Client: How does a binder cover an exposed strand edge and its greasy flanks while also suiting the charged residues nearby? That is the problem on the bacterial putative regulatory protein EII23_01380.

The target sequence: MARERVINIGFGNFVLAGRIVGMVSSASLPMKRLREDARAAGRLIDATQGRKTRSILITDSNHVILSAIQPETLSQRFAQEESS

The starting 94-residue minibinder: NEESRLSEEEKERVARRVLAALAGGENSTFRLRVAGLNTTFRVVWRNGMPMLFIFELNDPEEWTDPKDERFYQIVRVAFAALFRFRRALEEAAQ

Modelled complex:
């Protein structure tokens, strides 16, 4: 059984790769609605430490996670497969 | 683009293209031009389940109209297609 990867999303925060279903670049003003809806529902997790949000991660439990890590960098981290 | 939302036809184009990429069963990257936007999608398969990464190619700081929902709608349609596909895979694995 392959070990589930943990992915660094900045500032000492990690996520289990298997719990993430996708990611969106965040620098677009229209994505503000996504963030505000998640916050109002109590499903927003802010992992930016106050820095500019660059990536928005979507979980299989309808949580929205904000990261200051560049979206291309995160996509590459998730694309890596490790069998161990 | 004078419209700030996707038409139903544009939404169908997004859903159809995303589902086609998911059905391919392997990692892939594609670009879709819809509603005057260029959006890059990356499909990554991990442990038999697909993930979807979405990148908007326009300079995000050029977005000044808070009523412009085009990118948001692309994202919502794309993830709706992804969730549908993932559910079908989970049901087939029972």
């Amino acid at each position: 059984m392959a070990r589930e990867r943990v992915i660094n999303i900045g500032f000492g925060n990690f996520v289990l790769a298997g719990r993430i279903v996708g990611m969106v670049s965040s620098a677009s003003l229209p994505m503000k609605r996504l963030r505000e809806d998640a916050r109002a529902a109590g499903r927003l997790i802010d992992a930016t430490q106050g820095r500019k949000t660059r990536s928005i991660l979507i979980t299989d439990s309808n949580h929205v996670i904000l990261s200051a890590i560049q979206p291309e960098t995160l996509s590459q981290r998730f694309a890596q497969e490790e069998s161990s | 683009n004078e419209e700030s939302r996707l038409s139903e036809e544009e939404k169908e184009r997004v859903a159809r293209r995303v589902l086609a990429a998911l059905a391919g069963g392997e990692n892939s990257t594609f670009r879709l031009r819809v509603a005057g936007l260029n959006t890059t999608f990356r499909v990554v398969w991990r442990n038999g389940m697909p993930m979807l990464f979405i990148f908007e190619l326009n300079d995000p700081e050029e977005w000044t109209d808070p009523k412009d929902e085009r990118f948001y709608q692309i994202v919502r349609v794309a993830f709706a297609a992804l969730f549908r596909f993932r559910r079908a895979l989970e049901e087939a694995a029972q």

Consultant: The binder pairs its third strand with that edge and lays its second helix alongside. Every structure and effect on binding here is a computational judgment, not a measurement. Edited residues are always the binder's, and the partners they touch are the target's.

Client: In strand 2, R42 hydrogen-bonds to target S75. Would R42->P tighten or loosen the grip?

Consultant: Loosen it, by prediction. Proline has no steady partner and, lacking a backbone NH, probably disturbs the strand.

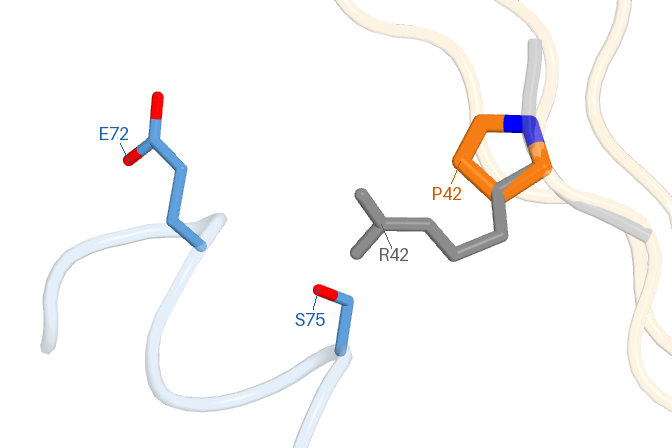
R42->P near target E72 and S75, with the old side chain gray, the new one orange and target residues blue. The close-ups each come from a single predicted structure, whose polar contacts are dashed; a bond that most other predictions lack is treated as absent in the text.

Client: Loop residue P60 touches target A27, and helical Y72 touches R33 and L34. P60->I with Y72->F: good idea or bad?

Consultant: Bad idea; predicted binding drops. F72 keeps both partners and adds M31, but I60 loses contact. Either proline's rigidity or tyrosine's hydroxyl may be missed.

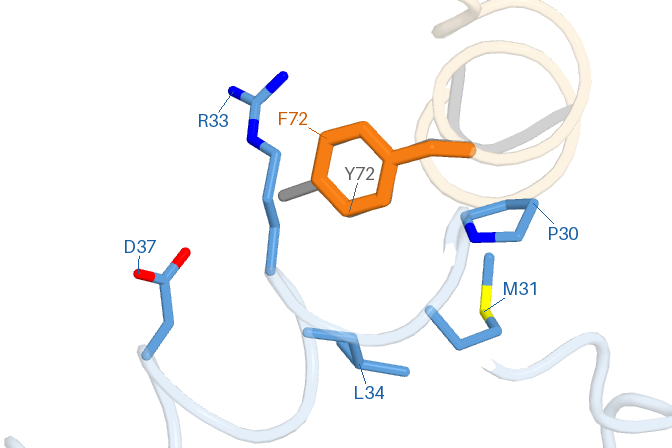
Y72->F beside target M31, R33 and L34.

Client: In strand 3, I54 pairs with the backbone of target M23 and S25, while F55 covers M23, P71 and E72. How would you classify I54->N with F55->L?

Consultant: Strongly affinity-reducing, as modelled. N54 keeps the pairing and adds contacts with V24 and S25, but L55 reaches only P71. Reduced hydrophobic cover is a plausible cause.

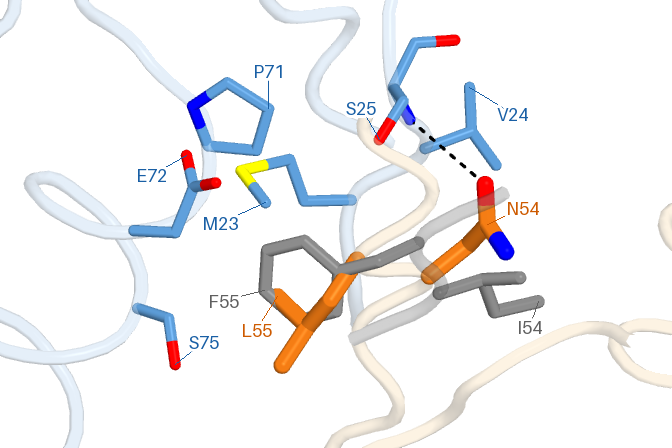
I54->N and F55->L near target M23, S25 and P71.

Client: V44 in strand 2 touches target A79, and helical F71 meets V24 and M31. Would V44->Q with F71->Y tighten or loosen things?

Consultant: Tighten them, the prediction says, so both enter the best design so far. Each keeps its partners, while binder F79 gains V21 and R42 loses a bond to S75. Added polarity may suit partly exposed positions, but neither edit can take sole credit.

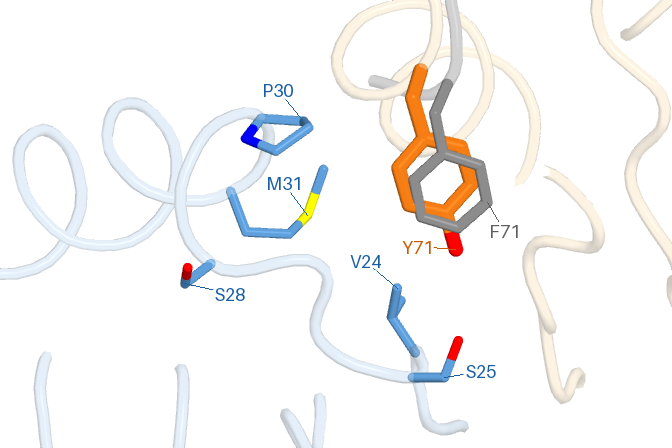
F71->Y beside target V24, S25 and M31.

Client: F53 in strand 3 lies against target M23, S75 and F78. Is F53->Y a good idea?

Consultant: Neither good nor bad. Predicted binding holds steady, and F53 stays. Tyrosine loses F78, perhaps offset by new contacts elsewhere, including binder D68 with target M31.

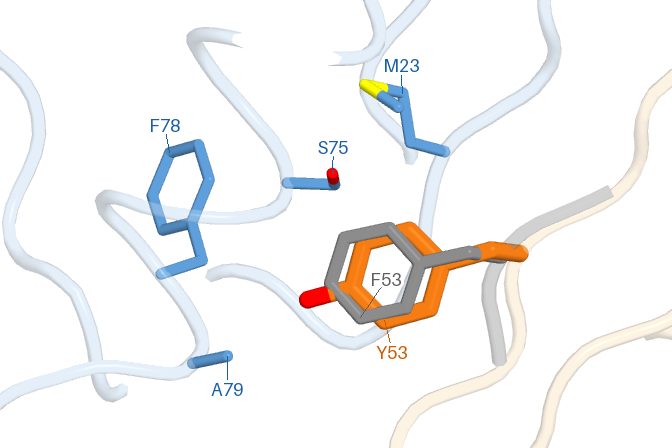
F53->Y among target M23, S75 and F78.

Client: M51 in strand 3 touches target I20, V21 and F78, and Y71 meets V24 and M31. Classify M51->T with Y71->F.

Consultant: Predicted to be sharply affinity-reducing. T51 keeps V21 and bonds to I20's backbone but loses F78, while F71 keeps its partners. Methionine's reach probably matters, though the reversion may also cost something.

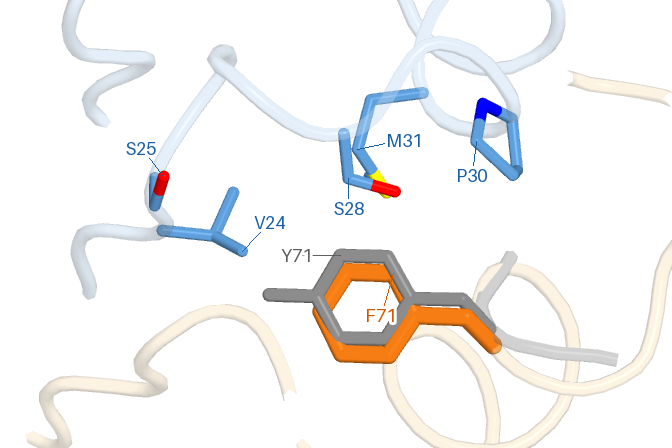
Y71->F beside target V24 and M31.

Client: R46 in strand 2 touches target A17 and forms a salt bridge with E82, close to positive R5. Helical F83 meets V21, I58 and D60. Tighter or looser with R46->L and F83->L?

Consultant: Much looser, as computed. L46 retains only A17, and L83 only V21. Losing the salt bridge may outweigh any relief from charge repulsion.

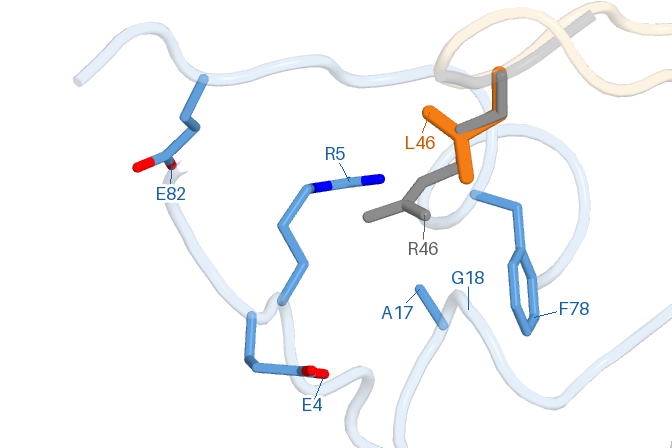
R46->L near target R5, A17 and E82.

Client: L52 and I54 pair with the target backbone at V21, M23 and S25, and I54 also touches V24. Good idea or bad to try L52->F with I54->F?

Consultant: Bad idea; predicted binding collapses. No reliable bound arrangement emerges, so crowding by the rings is only a guess.

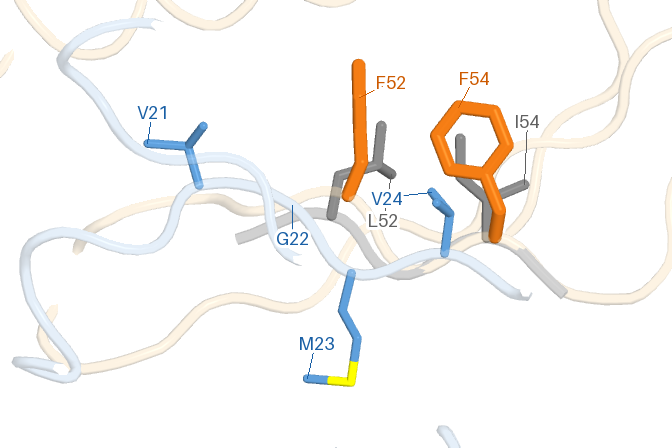
L52->F and I54->F along target V21 to V24.

Client: Take R46, on target A17 and E82, and I54, on the strand edge, again. How does R46->Q with I54->H classify?

Consultant: As heavily affinity-reducing in the prediction. Q46 loses the salt bridge and only grazes R5 and F78. H54 preserves the pairing, but binder Y71 and V75 leave target V24, suggesting that histidine unsettles the neighboring packing.

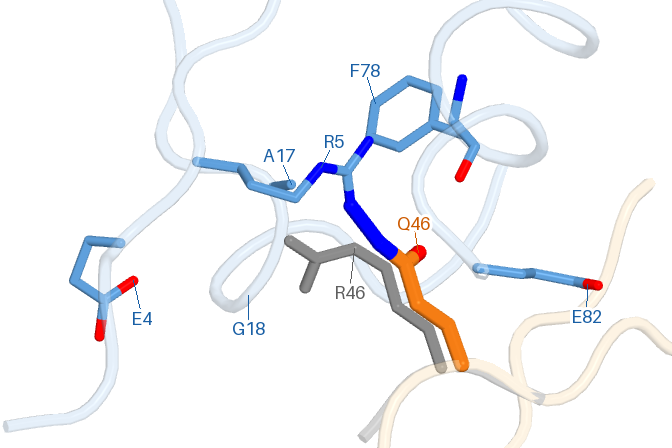
R46->Q near target R5, F78 and E82.

Client: R42 now bonds to the backbone of target S75. Would R42->A tighten or loosen the grip?

Consultant: Loosen it greatly, as modelled. Alanine makes no lasting contact, and polar contacts gained elsewhere fail to compensate. This lone edit suggests that arginine's long polar side chain matters.

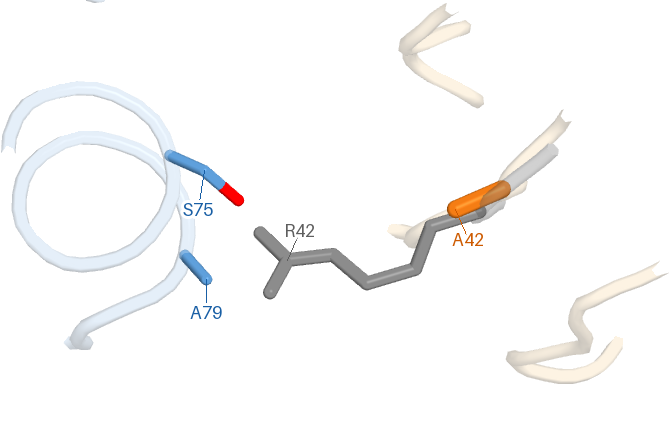
R42->A near target S75 and A79.

Client: Loop residue N47 just brushes target E82. N47->R: good idea or bad?

Consultant: Good idea; predicted affinity rises, and it joins the best design so far. R47 forms salt bridges with E4 and E81 and bonds to R3's backbone. Its length and charge apparently suit this acidic rim.

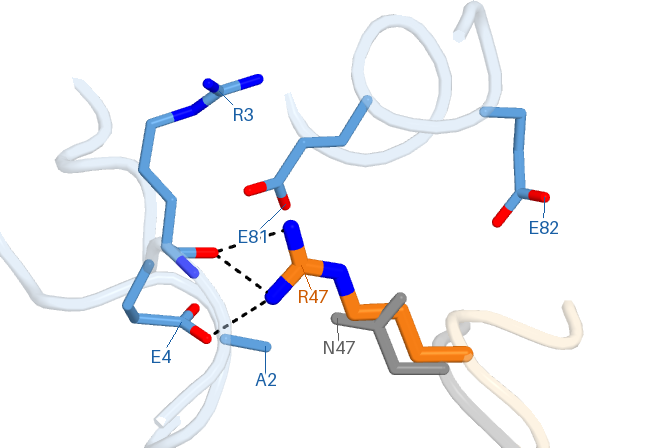
N47->R near target R3, E4 and E81.

Client: P60 now rests on target S28. Helical D68 touches P30 and M31 and bonds to the backbone of M31 and K32. Classify P60->V with D68->W.

Consultant: Severely affinity-reducing, by prediction. V60 disengages, and W68 lies against P30 and R33 without those hydrogen bonds. Bulk seems a poor substitute for a carboxylate that can accept bonds from backbone NH groups.

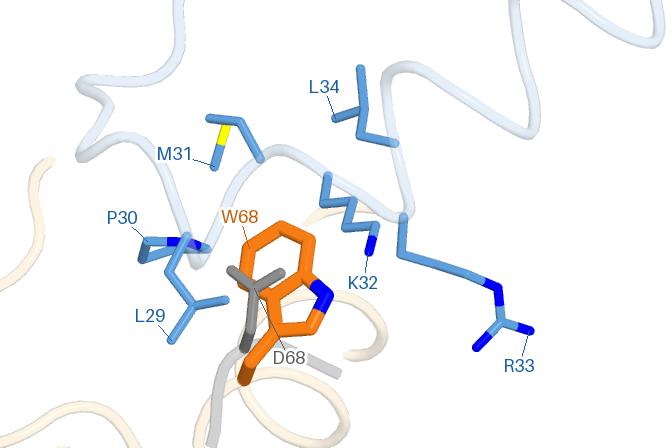
D68->W beside target P30, M31, K32 and R33.

Client: R47 holds target R3, E4 and E81, and helical L82 touches V21. Do R47->K and L82->F tighten or loosen that hold?

Consultant: They are expected to loosen it considerably. F82 still meets V21, but K47 finds no stable partner. Charge alone may not replace arginine's forked hydrogen-bonding group, although the larger ring could contribute.

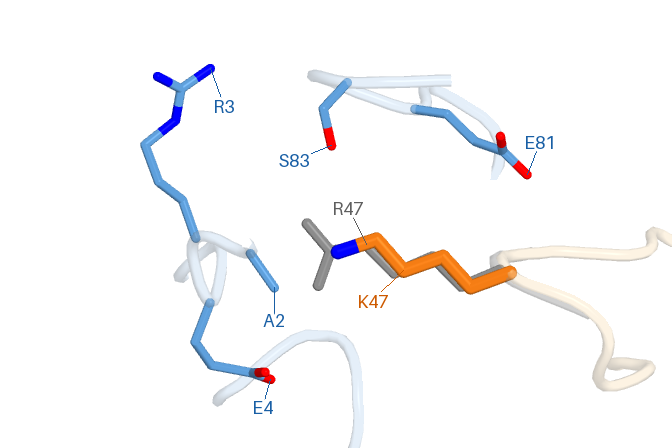
R47->K near target R3, E4 and E81.

Client: W45 in strand 2 skims target E82, while helical F79 covers V21, G22, V24 and I58. Is W45->Y with F79->W good or bad?

Consultant: Bad; computed binding falls. Y45 has no consistent contact, and W79 trades V21 and G22 for L34. Phenylalanine may fit better over the space that glycine leaves.

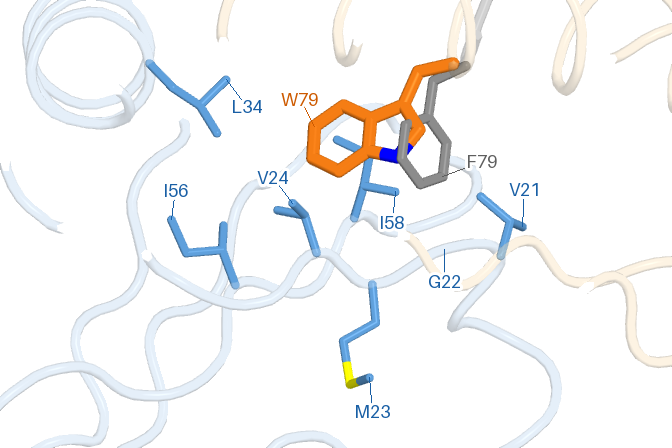
F79->W among target G22, V24, L34 and I58.

Client: Q44 touches target A79, and L52 pairs with V21 and M23. Where would you class Q44->F with L52->I?

Consultant: Affinity-reducing, as predicted. I52 maintains the pairing, but F44 only brushes S75 and A79, and binder R42 loses its S75 bond. The ring seems to find little to bury against.

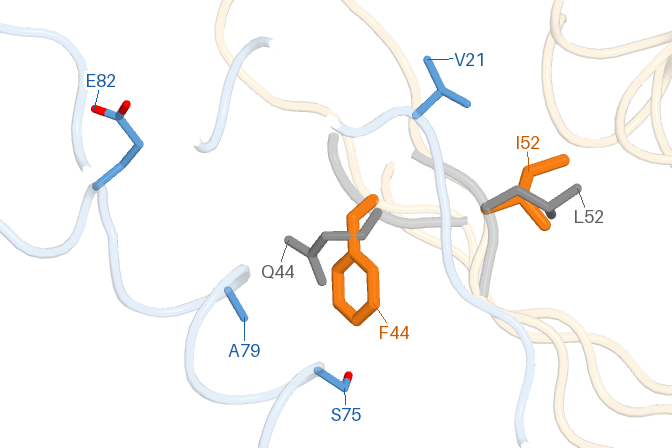
L52->I and Q44->F near target V21, S75 and A79.

Client: With P60 on target S28 and F79 on the patch around G22, would P60->K and F79->I tighten or loosen the grip?

Consultant: Loosen it badly, in the model. K60 loses contact, I79 keeps only I58, and binder F55 leaves M23, P71 and E72. Isoleucine probably cannot span the patch as phenylalanine does.

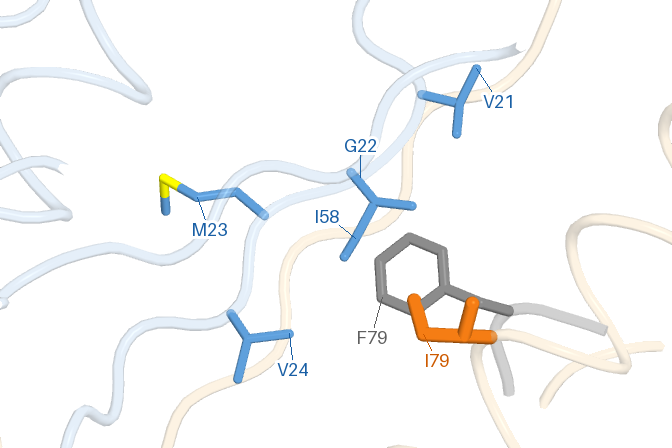
F79->I among target V21, G22, V24 and I58.

Client: R42 hydrogen-bonds to target S75 going into this round. R42->W: good idea or bad?

Consultant: Bad idea; expected binding drops. Tryptophan hardly reaches S75, and binder E56 and D68 lose contacts with the target loop. Size apparently cannot replace arginine's flexible polar tip.

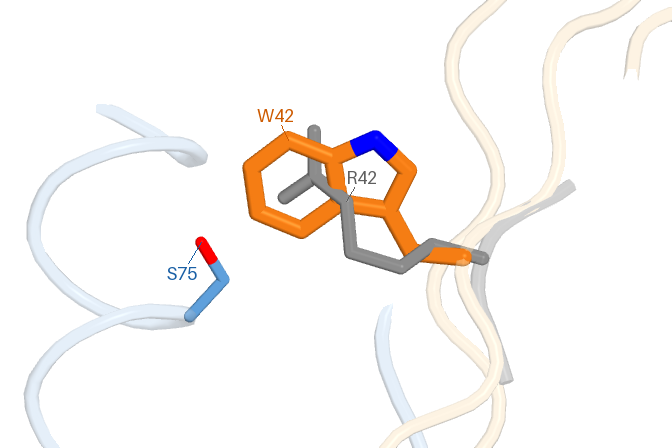
R42->W beside target S75.

Client: Loop residue W63 rests on target L29 and P30, and F83 on V21, I58 and D60. Classify W63->S with F83->M.

Consultant: Affinity-enhancing, by prediction, and both are carried forward. S63 bonds to S28's backbone, M83 keeps only V21, and binder Y71 gains a bond to S25 while Y72 loses one to D37. Serine may let the loop settle, though the edits are not separated. M83 sheds the same partners that L83 did, which hints that R46->L was the costlier edit in that earlier round.

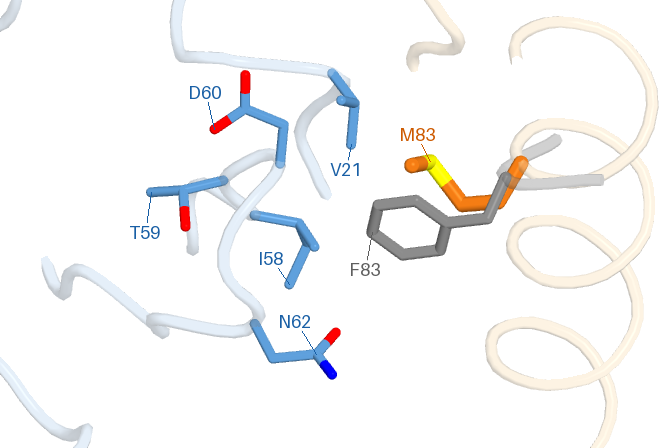
F83->M near target V21, I58 and D60.

Client: Loop residue D59 has no regular partner, and helical K67 touches target L29. Tighter or looser with D59->P and K67->L?

Consultant: Likely neither, the prediction says, so they are not kept. P59 meets S28, but L67 only skims L29 and binder S63 loses its S28 bond. The changes may cancel out.

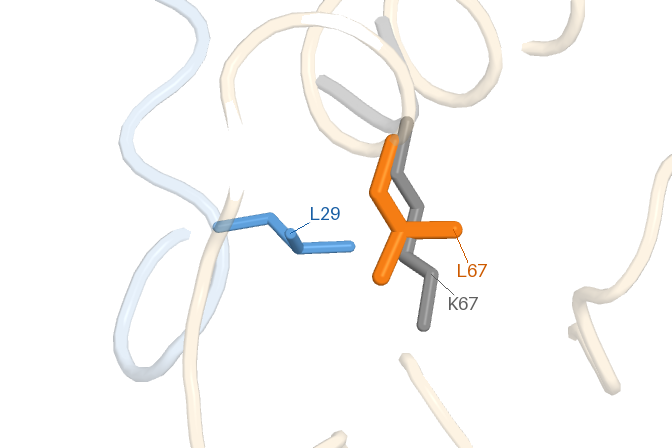
K67->L beside target L29.

Client: Which design is best overall?

Consultant: The one carrying V44->Q, N47->R, W63->S, F71->Y and F83->M. It is predicted to bind far better than the start, with a confidently modelled interface.

Its sequence: NEESRLSEEEKERVARRVLAALAGGENSTFRLRVAGLNTTFRVQWRRGMPMLFIFELNDPEESTDPKDERYYQIVRVAFAALMRFRRALEEAAQ

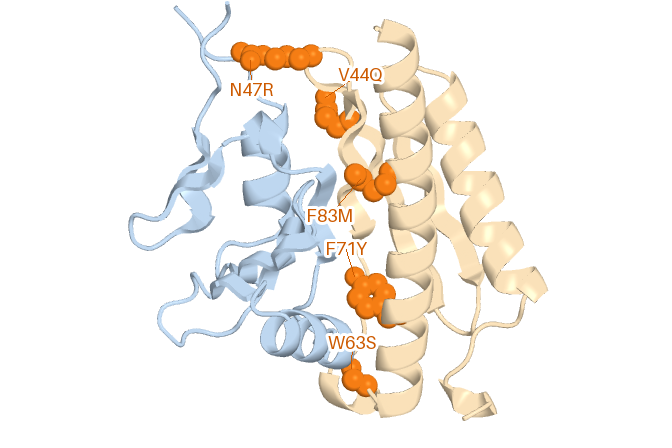
The whole final complex, with the target pale blue, the binder pale orange and side chains changed from the start as orange spheres.

Client: So what does this target want from a binder?

Consultant: The predictions favor backbone pairing through binder L52 and I54, flanked by long or aromatic hydrophobic side chains at 51, 53 and 55. On the helix, they favor F79 over target G22, with tyrosines at 71 and 72 near target M31. Around that core they favor polar partners: binder R42 for target S75, arginines at 46 and 47 for the acidic rim, and S63 and D68 for the target's backbone between S28 and K32.

They argue against replacing binder R42 or P60, putting rings at both 52 and 54, shortening 51 or 55, or resizing 79. Apart from R42, those warnings rest on paired edits, so the blame on any one position is less certain.